Design review: a minibinder against a STAS/SEC14 domain-containing protein

The target is a STAS/SEC14 domain-containing protein from Bacillota, and the sequence used may cover just one domain of it.

Target sequence: MVNYEKNRASYTMKTDKVKKIVHLAASGFFSIEDGESFINDYEKIVKSIPTQDFVLVIDISNDLKPSSPDVAKILAKLLKRYIEVPFKKRFLTSKGNVVAVAQFKRLGKSIPGWQENVEYVNDLNEVYQKL

Starting design, a 91-residue minibinder: MSEEERRRERREDYREFALEILEAFRELWARLRRRRDVSERDKRRFRRALRRFLRELRRAMRADDLEAVHRILSRYLVVLFRVQRRFLRGQ

Co-folded model of the target and the binder:
């Protein structure tokens, strides 16, 4: 389990080996440093598990603010990596975070496979219902 | 990389970010327009904010004032998040 809280940003990363879920939850306003830390921790997790057996949950429901243009480039790199790593399924949970969803959708339009392989849902309960 | 090239890249980054803010305006409006607990005054205020955003952005882009563009984009992102918090997340 990864826990990060620095300045205006926070994130957690949880690997549930029983349910086969990698849950990435991000909140607040990420700096470049925070985004680079997130990518580094993500890469460590995906190296440690057979990702094809796991469902990825990208959770932006808890007050994640859209990134500034500089940080959005880091976010785009991360979204590419979400597609490149062969997860079983990929969900994005937003729970009314329309503003951040708009950014993810626009960045996703430029990432081959994003629109086809990421399912937008309201919350984690919807993910469980679709397992 | 030349200064001219860096400025061109920054201008493109800001244009792309502006499209994200516009998309957020559109998606928030789609959700708010159906809400009976959102007054017509608040709906008009939201639409005026969109028009103001576009006017300010166009003016700054025509003047090639990238510092103003950045400031405008940042301010309206805050506006959108406040609208979302007030009406969609129950705060």
């Amino acid at each position: 389990m990864v826990n990060y809280e620095k300045n205006r940003a926070s994130y957690t990363m949880k690997t549930d080996k029983v349910k086969k879920i990698v849950h990435l939850a991000a909140s607040g306003f990420f700096s470049i440093e925070d985004g680079e830390s997130f990518i580094n921790d993500y890469e460590k997790i995906v190296k440690s598990i057979p990702t094809q057996d796991f469902v990825l949950v990208i959770d932006i429901s808890n007050d994640l603010k859209p990134s500034s243009p500089d940080v959005a480039k880091i976010l785009a790199k991360l979204l590419k990596r979400y597609i490149e790593v062969p997860f079983k399924k990929r969900f994005l949970t937003s729970k009314g975070n329309v503003v951040a969803v708009a950014q993810f959708k626009r960045l996703g339009k430029s990432i081959p496979g994003w629109q086809e392989n990421v399912e937008y849902v309201n919350d984690l309960n919807e993910v469980y219902q679709k397992l | 990389m030349s200064e001219e090239e860096r400025r061109r890249e920054r201008r493109e980054d800001y244009r792309e970010f502006a499209l994200e803010i516009l998309e957020a305006f559109r998606e928030l409006w789609a959700r708010l327009r159906r809400r009976r607990d959102v007054s017509e005054r608040d709906k008009r205020r939201f639409r005026r904010a969109l028009r103001r955003f576009l006017r300010e952005l166009r003016r700054a882009m025509r003047a090639d004032d990238l510092e103003a563009v950045h400031r405008i984009l940042s301010r309206y992102l805050v506006v959108l998040f406040r609208v979302q918090r007030r009406f969609l997340r129950g705060q």

The site spanned two stretches of the target. One was the S61–S68 loop with the helical residues P69, D70 and K73. The other was the S94–N97 loop and the helix bearing V98, V99, A102, Q103, R106 and L107. The binder faced them with its helices 1 and 3.

Every structure and binding outcome here was computed, not measured. Edits are always to the binder, and the target's residues are marked as such. The starting design served as the first lead.

Trial 1. A24V+Q84N+L88Q left predicted binding about unchanged. In helix 1, valine at 24 touched target V99 as alanine had. In helix 3, Q84 had hydrogen-bonded to target N97 and the backbone of target V98 and V99, whereas the shorter N84 bonded to the backbone of target G96. Q88 gave up leucine's contact with target V98 for backbone bonds to target K95 and G96. Elsewhere, binder R85 gained a salt bridge with target D63, and binder R89 lost its bond to target S61. Gains and losses may have cancelled, and the edits were not kept.

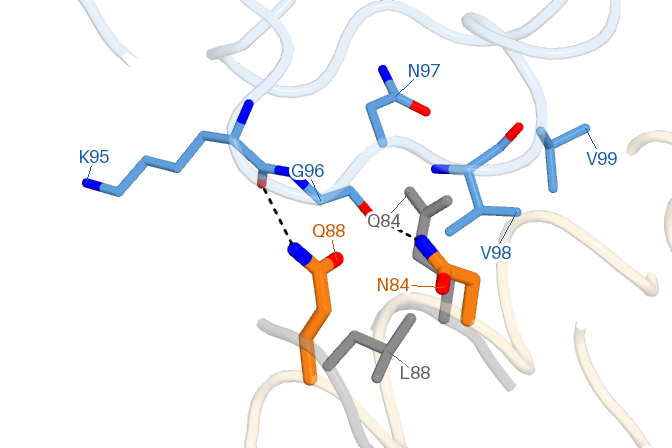
Q84N and L88Q beside target K95 through V99, with old side chains in gray, new ones in orange and target residues in blue. Dashes in these pictures mark polar contacts in a single prediction; the text counts only contacts that most of the models share.

Trial 2. Q84L made a much poorer predicted binder, with no reliable bound arrangement. Leucine has no amide, so it could not reproduce glutamine's hydrogen bonds at the start of the target's V98 helix. Backbone NH groups at the start of a helix lack partners within it, and covering them with hydrocarbon was probably costly.

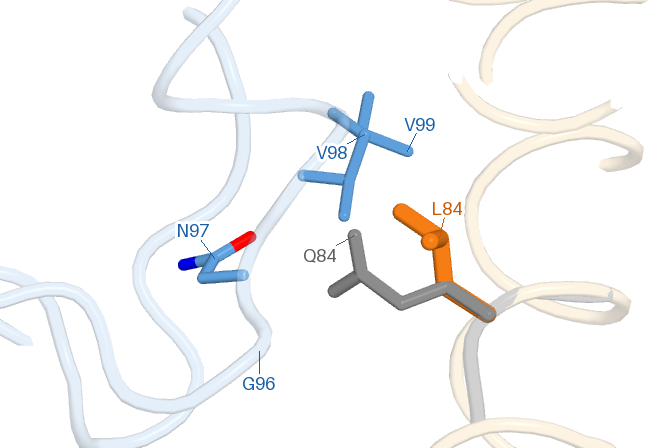
Q84L laid onto the earlier design's pose, near target G96, N97, V98 and V99.

Trial 3. E23D+L28I+G90N gave a much better predicted binder and became the current lead. In helix 1, E23 had rested against target A102, while the shorter D23 formed a salt bridge with target R106. I28 kept leucine's contact with target V98, and loop position 90 had no lasting target contact before or after. Binder R85 also paired with target D63. The bridge to R106 was a plausible source of the gain, but the edits came together and none could be credited alone.

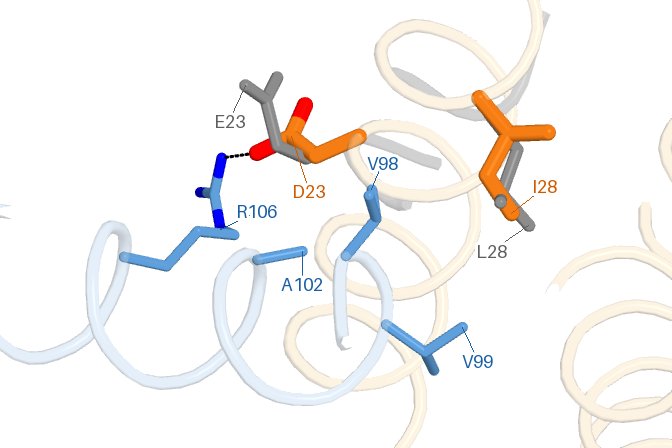
E23D and L28I with target V98, V99, A102 and R106.

Trial 4. With A24Q, the design was a far poorer predicted binder and could not be placed on the target with confidence. The methyl group of A24 had sat against target V99. A long, polar glutamine probably did not fit this close, nonpolar contact, where the compact valine had been accommodated in trial 1.

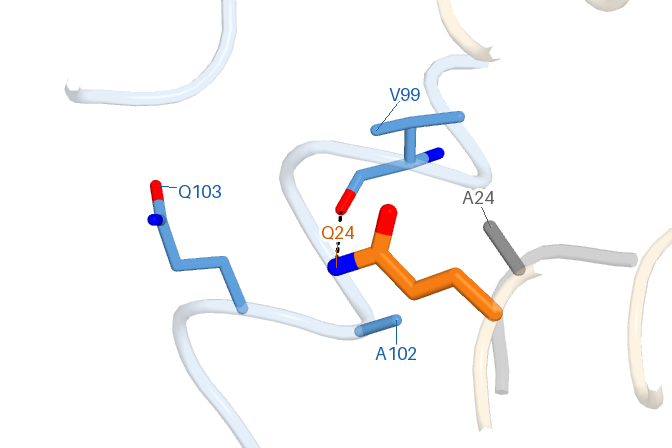
A24Q facing target V99, A102 and Q103.

Trial 5. D23W produced a much poorer predicted binder. Tryptophan still lay against target R106, but the salt bridge was gone. Other contacts went too: binder L19 with target R106, binder D13 with target P69 and binder L88 with target V98. The ring apparently could not replace the charge, and its bulk may have shifted the whole binder.

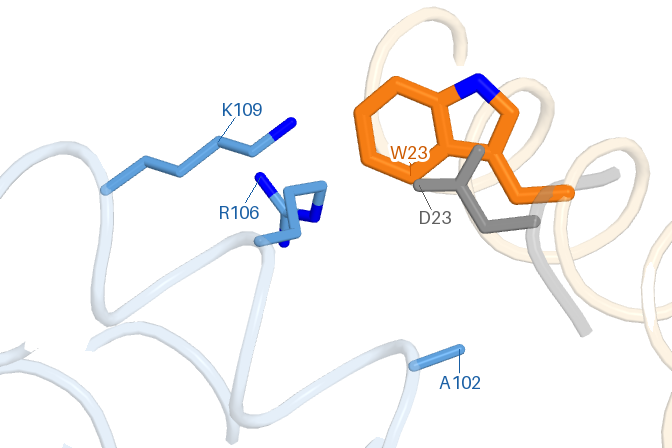
D23W near target A102, R106 and K109.

Trial 6. L19K also yielded a far poorer predicted binder than the current lead. In helix 1, L19 had offered a neutral surface to target R106. Lysine kept the contact but brought its own positive charge close to the arginine. Repulsion was the likely cause, and a new contact between binder F17 and target S67 did not compensate.

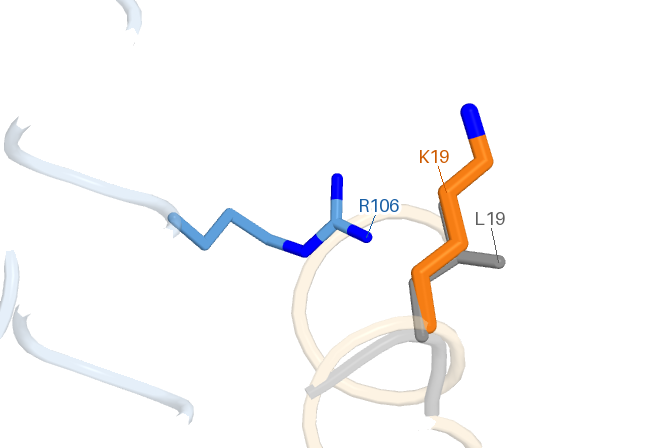
L19K next to target R106.

Trial 7. E20D+D23E+A24V was a much poorer predicted binder. D20 formed a salt bridge with target R106 but lost the hydrogen bond and packing that E20 had made with target Q103. E23 left target R106 and returned to target A102, while V24 touched target A102 as well as V99. The bridge from binder R85 to target D63 disappeared. The edits could not be separated, but a bridge to R106 from another position was evidently not enough to preserve predicted binding.

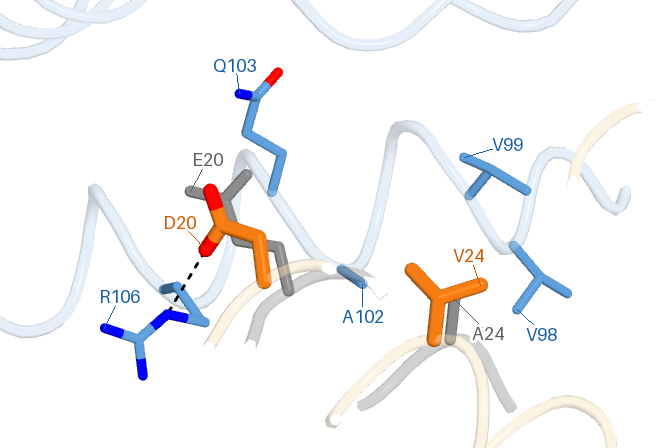
E20D and A24V with target V98, V99, A102, Q103 and R106.

Trial 8. L88K left a far poorer predicted binder, for which no dependable complex emerged. L88, in helix 3, had covered the hydrophobic target V98. Lysine would have put a positive charge by that valine and near target K95. Since neutral glutamine was tolerated here among the edits of trial 1, charge or length seemed a likelier problem than polarity alone.

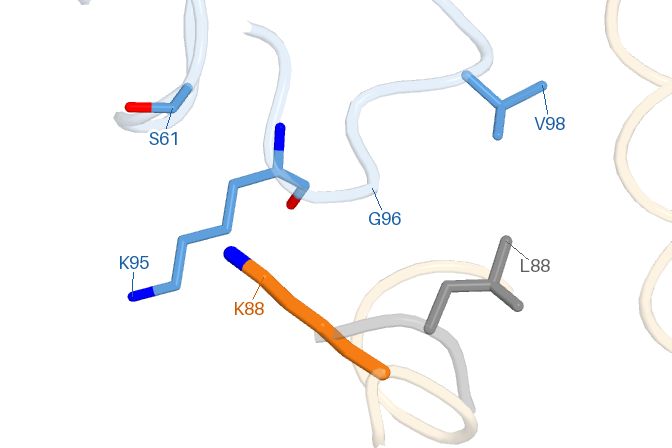
L88K laid onto the earlier design's pose, near target S61, K95, G96 and V98.

Trial 9. Q84R was a much poorer predicted binder, and its position on the target was uncertain. In the current lead, Q84 nestled against target G96, N97 and V99 and accepted a close network of hydrogen-bond partners, including the backbone of target V98 and V99. Arginine is longer and positively charged, and its side chain only donates hydrogen bonds. It probably suited neither the space nor the backbone NH groups.

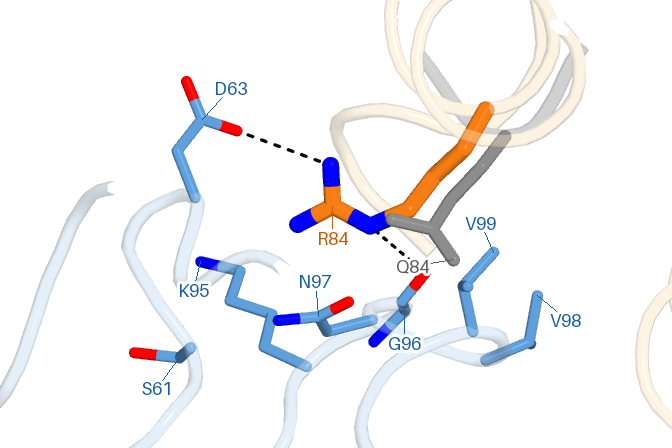
Q84R among target S61, D63 and K95 through V99.

Trial 10. D23Q resulted in a far poorer predicted binder. Glutamine lost the salt bridge and packing with target R106 and settled against target A102, as glutamate had. Together with D23W, this suggested that position 23 needed a negative charge. The behavior of glutamate suggested that the side chain also had to be short to meet the arginine.

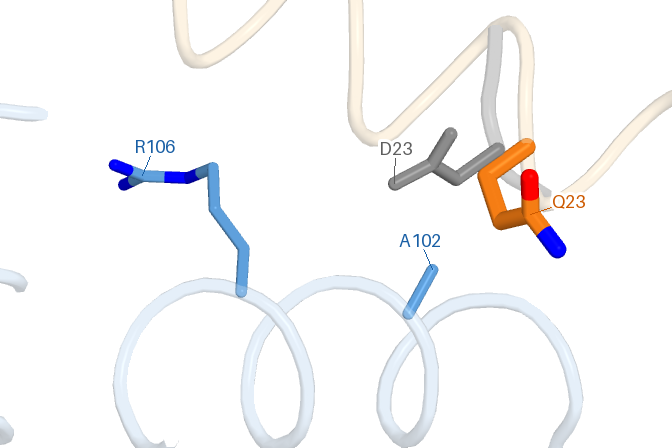
D23Q with target A102 and R106.

Trial 11. E16T made a better predicted binder and became the current lead. E16, in helix 1, had formed a salt bridge with target R106, whereas threonine only grazed that residue. The contacts did not explain why losing a bridge helped. One possibility was that, with binder E20 and D23 already beside the arginine, another acid added more crowding of negative charge than attraction.

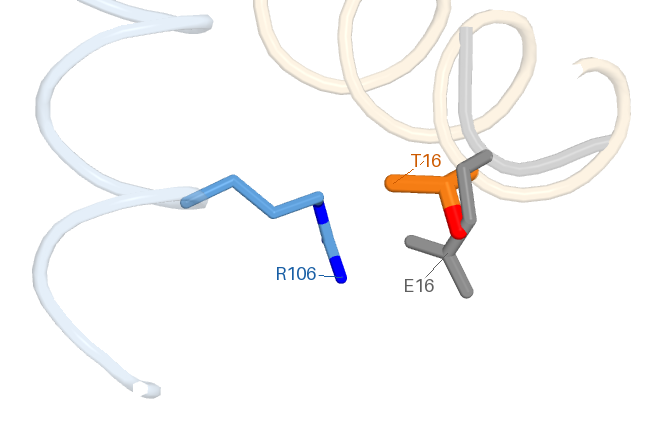
E16T near target R106.

Trial 12. R15L was a poorer predicted binder. Neither arginine nor leucine at this helix 1 position made a lasting contact with the target, so the interface offered no explanation. Trading a charged residue for a greasy one may have affected the binder's own helix or surface.

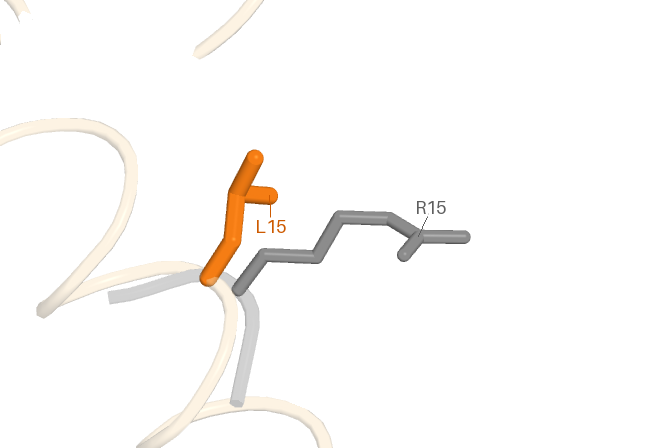
R15L, with no target residue close enough to be drawn.

Trial 13. L88I gave a better predicted binder and was carried forward as the current lead. Isoleucine kept the contact with target V98 and added one with target G96, which the neighboring binder R89 now touched as well. Branching nearer the backbone probably let the side chain fit this turn of the target more snugly while staying nonpolar.

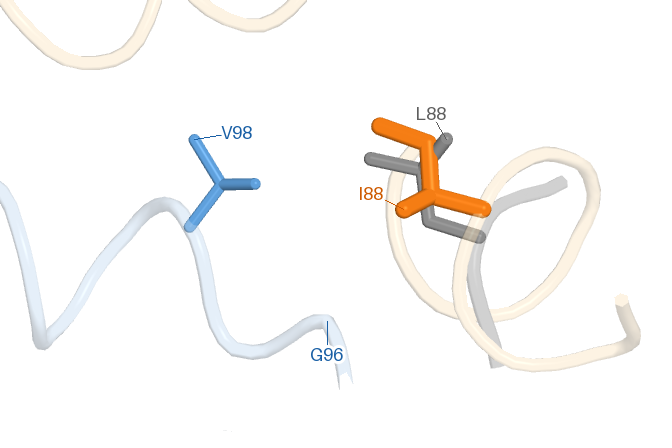
L88I against target G96 and V98.

Trial 14. Y14F+E27K+L77Y was a much poorer predicted binder, lacking any well-defined docking. In helix 1, Y14 had touched target P69 and E27 had lain against target V98. In helix 3, L77 had met target P66. The edits removed a hydroxyl, reversed a charge and enlarged a packing residue, respectively. Any of these might have disturbed the interface, and none was tried alone.

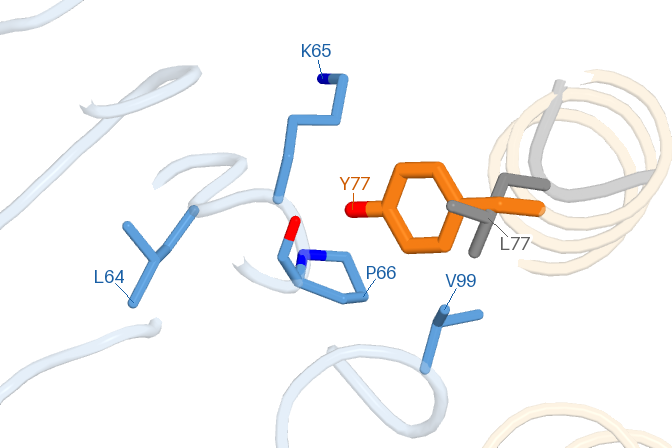
L77Y laid onto the earlier design's pose, near target L64, K65, P66 and V99.

Trial 15. A24Q+F81Y+R85A produced a far poorer predicted binder, again without a trustworthy bound structure. A24 had touched target V99. In helix 3, F81 had rested on target K65, P66 and V99, and R85 had paired with target D63, which alanine cannot do. A24Q had caused a similar collapse by itself in trial 4 and could have sufficed here, so the trial said little about the other edits.

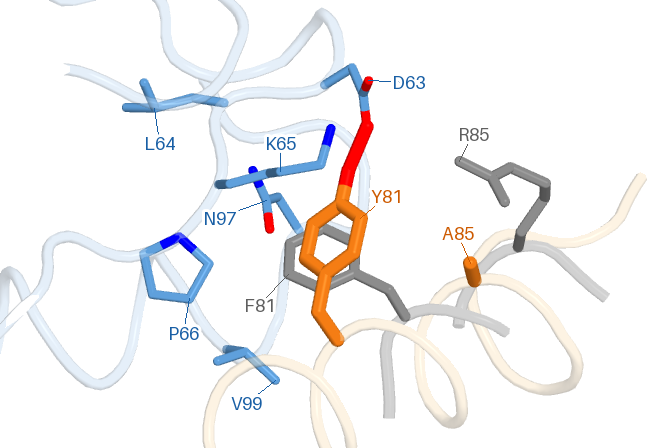
F81Y and R85A near target D63 through P66, N97 and V99.

Trial 16. F81Y alone was a poorer predicted binder. Tyrosine touched target K65, P66 and V99 just as phenylalanine had, so the contacts did not account for the decline. The ring sat between the site's two stretches, where an added hydroxyl may have been partly buried without a hydrogen-bond partner.

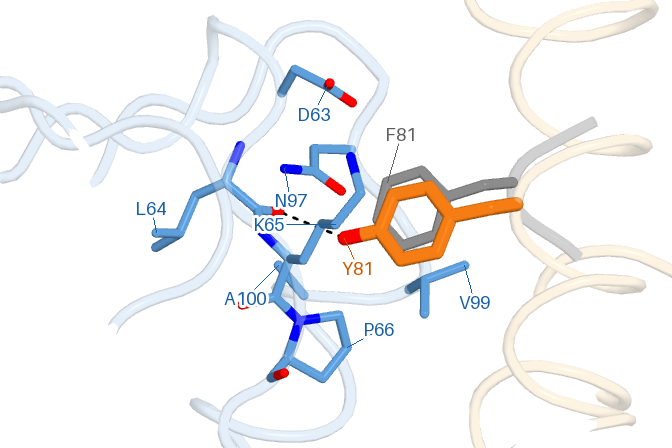
F81Y with target D63 through P66, N97, V99 and A100.

Trial 17. Q84E made a much poorer predicted binder, and no convincing complex was obtained. Glutamate has nearly the shape of glutamine, but it is charged and cannot donate a hydrogen bond. Either difference could have upset the network with target N97 and the backbone of target V98 and V99. Alongside leucine, arginine and asparagine, this pointed to a need for a neutral amide.

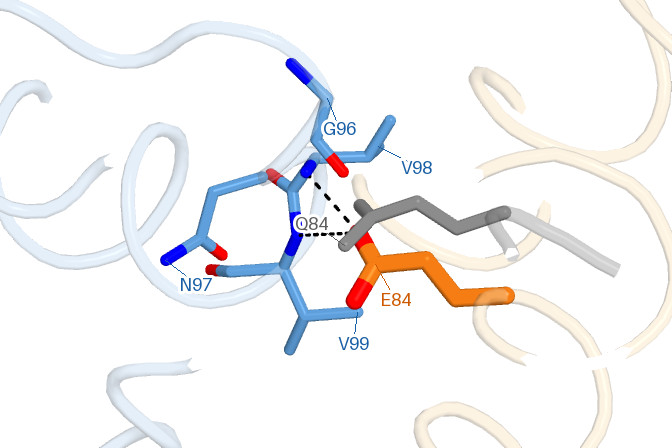
Q84E beside target G96, N97, V98 and V99.

Trial 18. F17Y was neither a better nor a poorer predicted binder to any clear degree, and it was not kept. Both rings, projecting from helix 1, lay across target S67, S68 and P69. Unlike at position 81, the hydroxyl seemed harmless, perhaps because it could reach solvent.

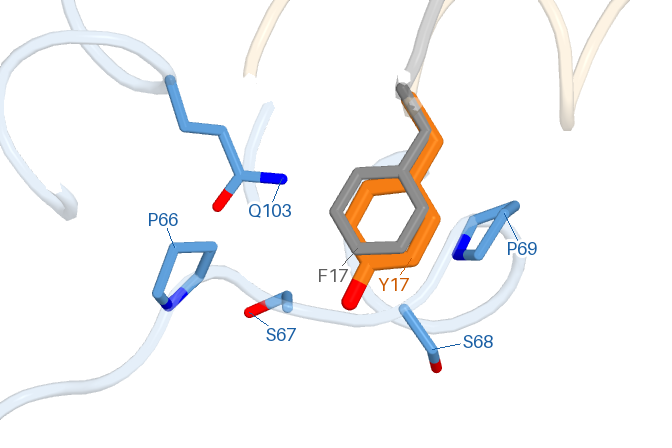
F17Y near target P66 through P69 and Q103.

Trial 19. F17L was a far poorer predicted binder. Leucine made no sustained contact with the target, giving up the ring's hold on target S67, S68 and P69. Given that tyrosine was tolerated, the position appeared to need the reach and flat face of an aromatic ring, and hydrophobicity alone did not suffice.

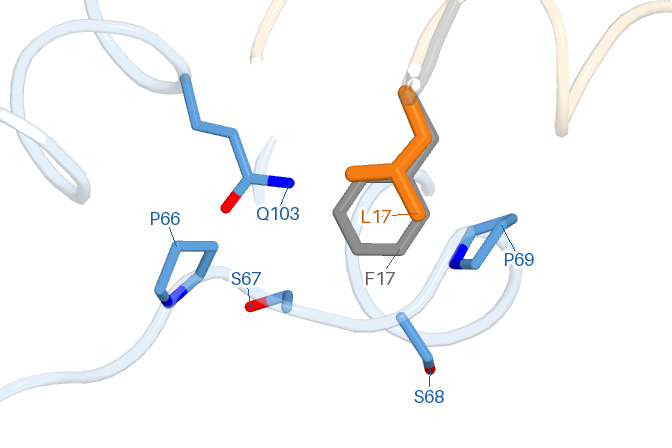
F17L near target P66 through P69 and Q103.

The best design overall came from trial 13 and carried E16T+E23D+L28I+L88I+G90N. It was a much better predicted binder than the starting design, and its interface was modelled with confidence.

Final design: MSEEERRRERREDYRTFALEILDAFREIWARLRRRRDVSERDKRRFRRALRRFLRELRRAMRADDLEAVHRILSRYLVVLFRVQRRFIRNQ

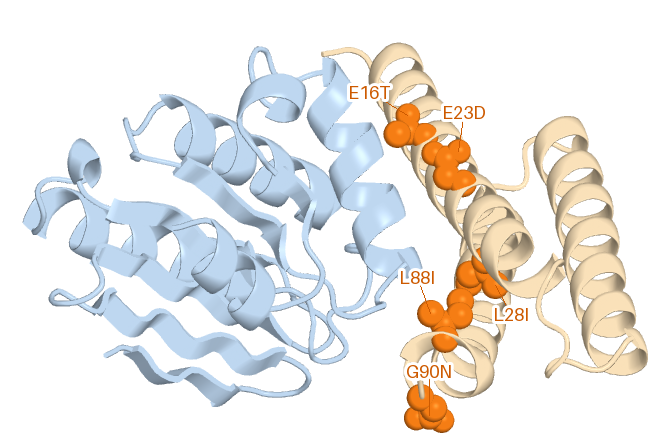
The final complex, with the target in pale blue, the binder in pale orange and the side chains that differ from the start as orange spheres.

For this target, the predictions favored a neutral amide at binder position 84, with glutamine bonding to target N97 and the backbone of target V98 and V99. Around target V98 and V99 they favored compact nonpolar residues, alanine at 24 and isoleucine at 88. They favored aromatic rings on the other stretch: phenylalanine or tyrosine at 17 over target S67–P69, and phenylalanine at 81 against target K65 and P66. At target R106, the preferred arrangement was aspartate at 23, leucine at 19 and threonine in place of glutamate at 16. Binder E20 bonding to target Q103 and binder R85 pairing with target D63 were also retained, though neither was tested alone.

The predictions argued against charged or purely hydrophobic residues at 84, a long polar residue at 24, lysine at 19 or 88, and removal of the charge at 23 or the ring at 17. They also disfavored a hydroxyl on the ring at 81 and leucine at 15, away from the interface.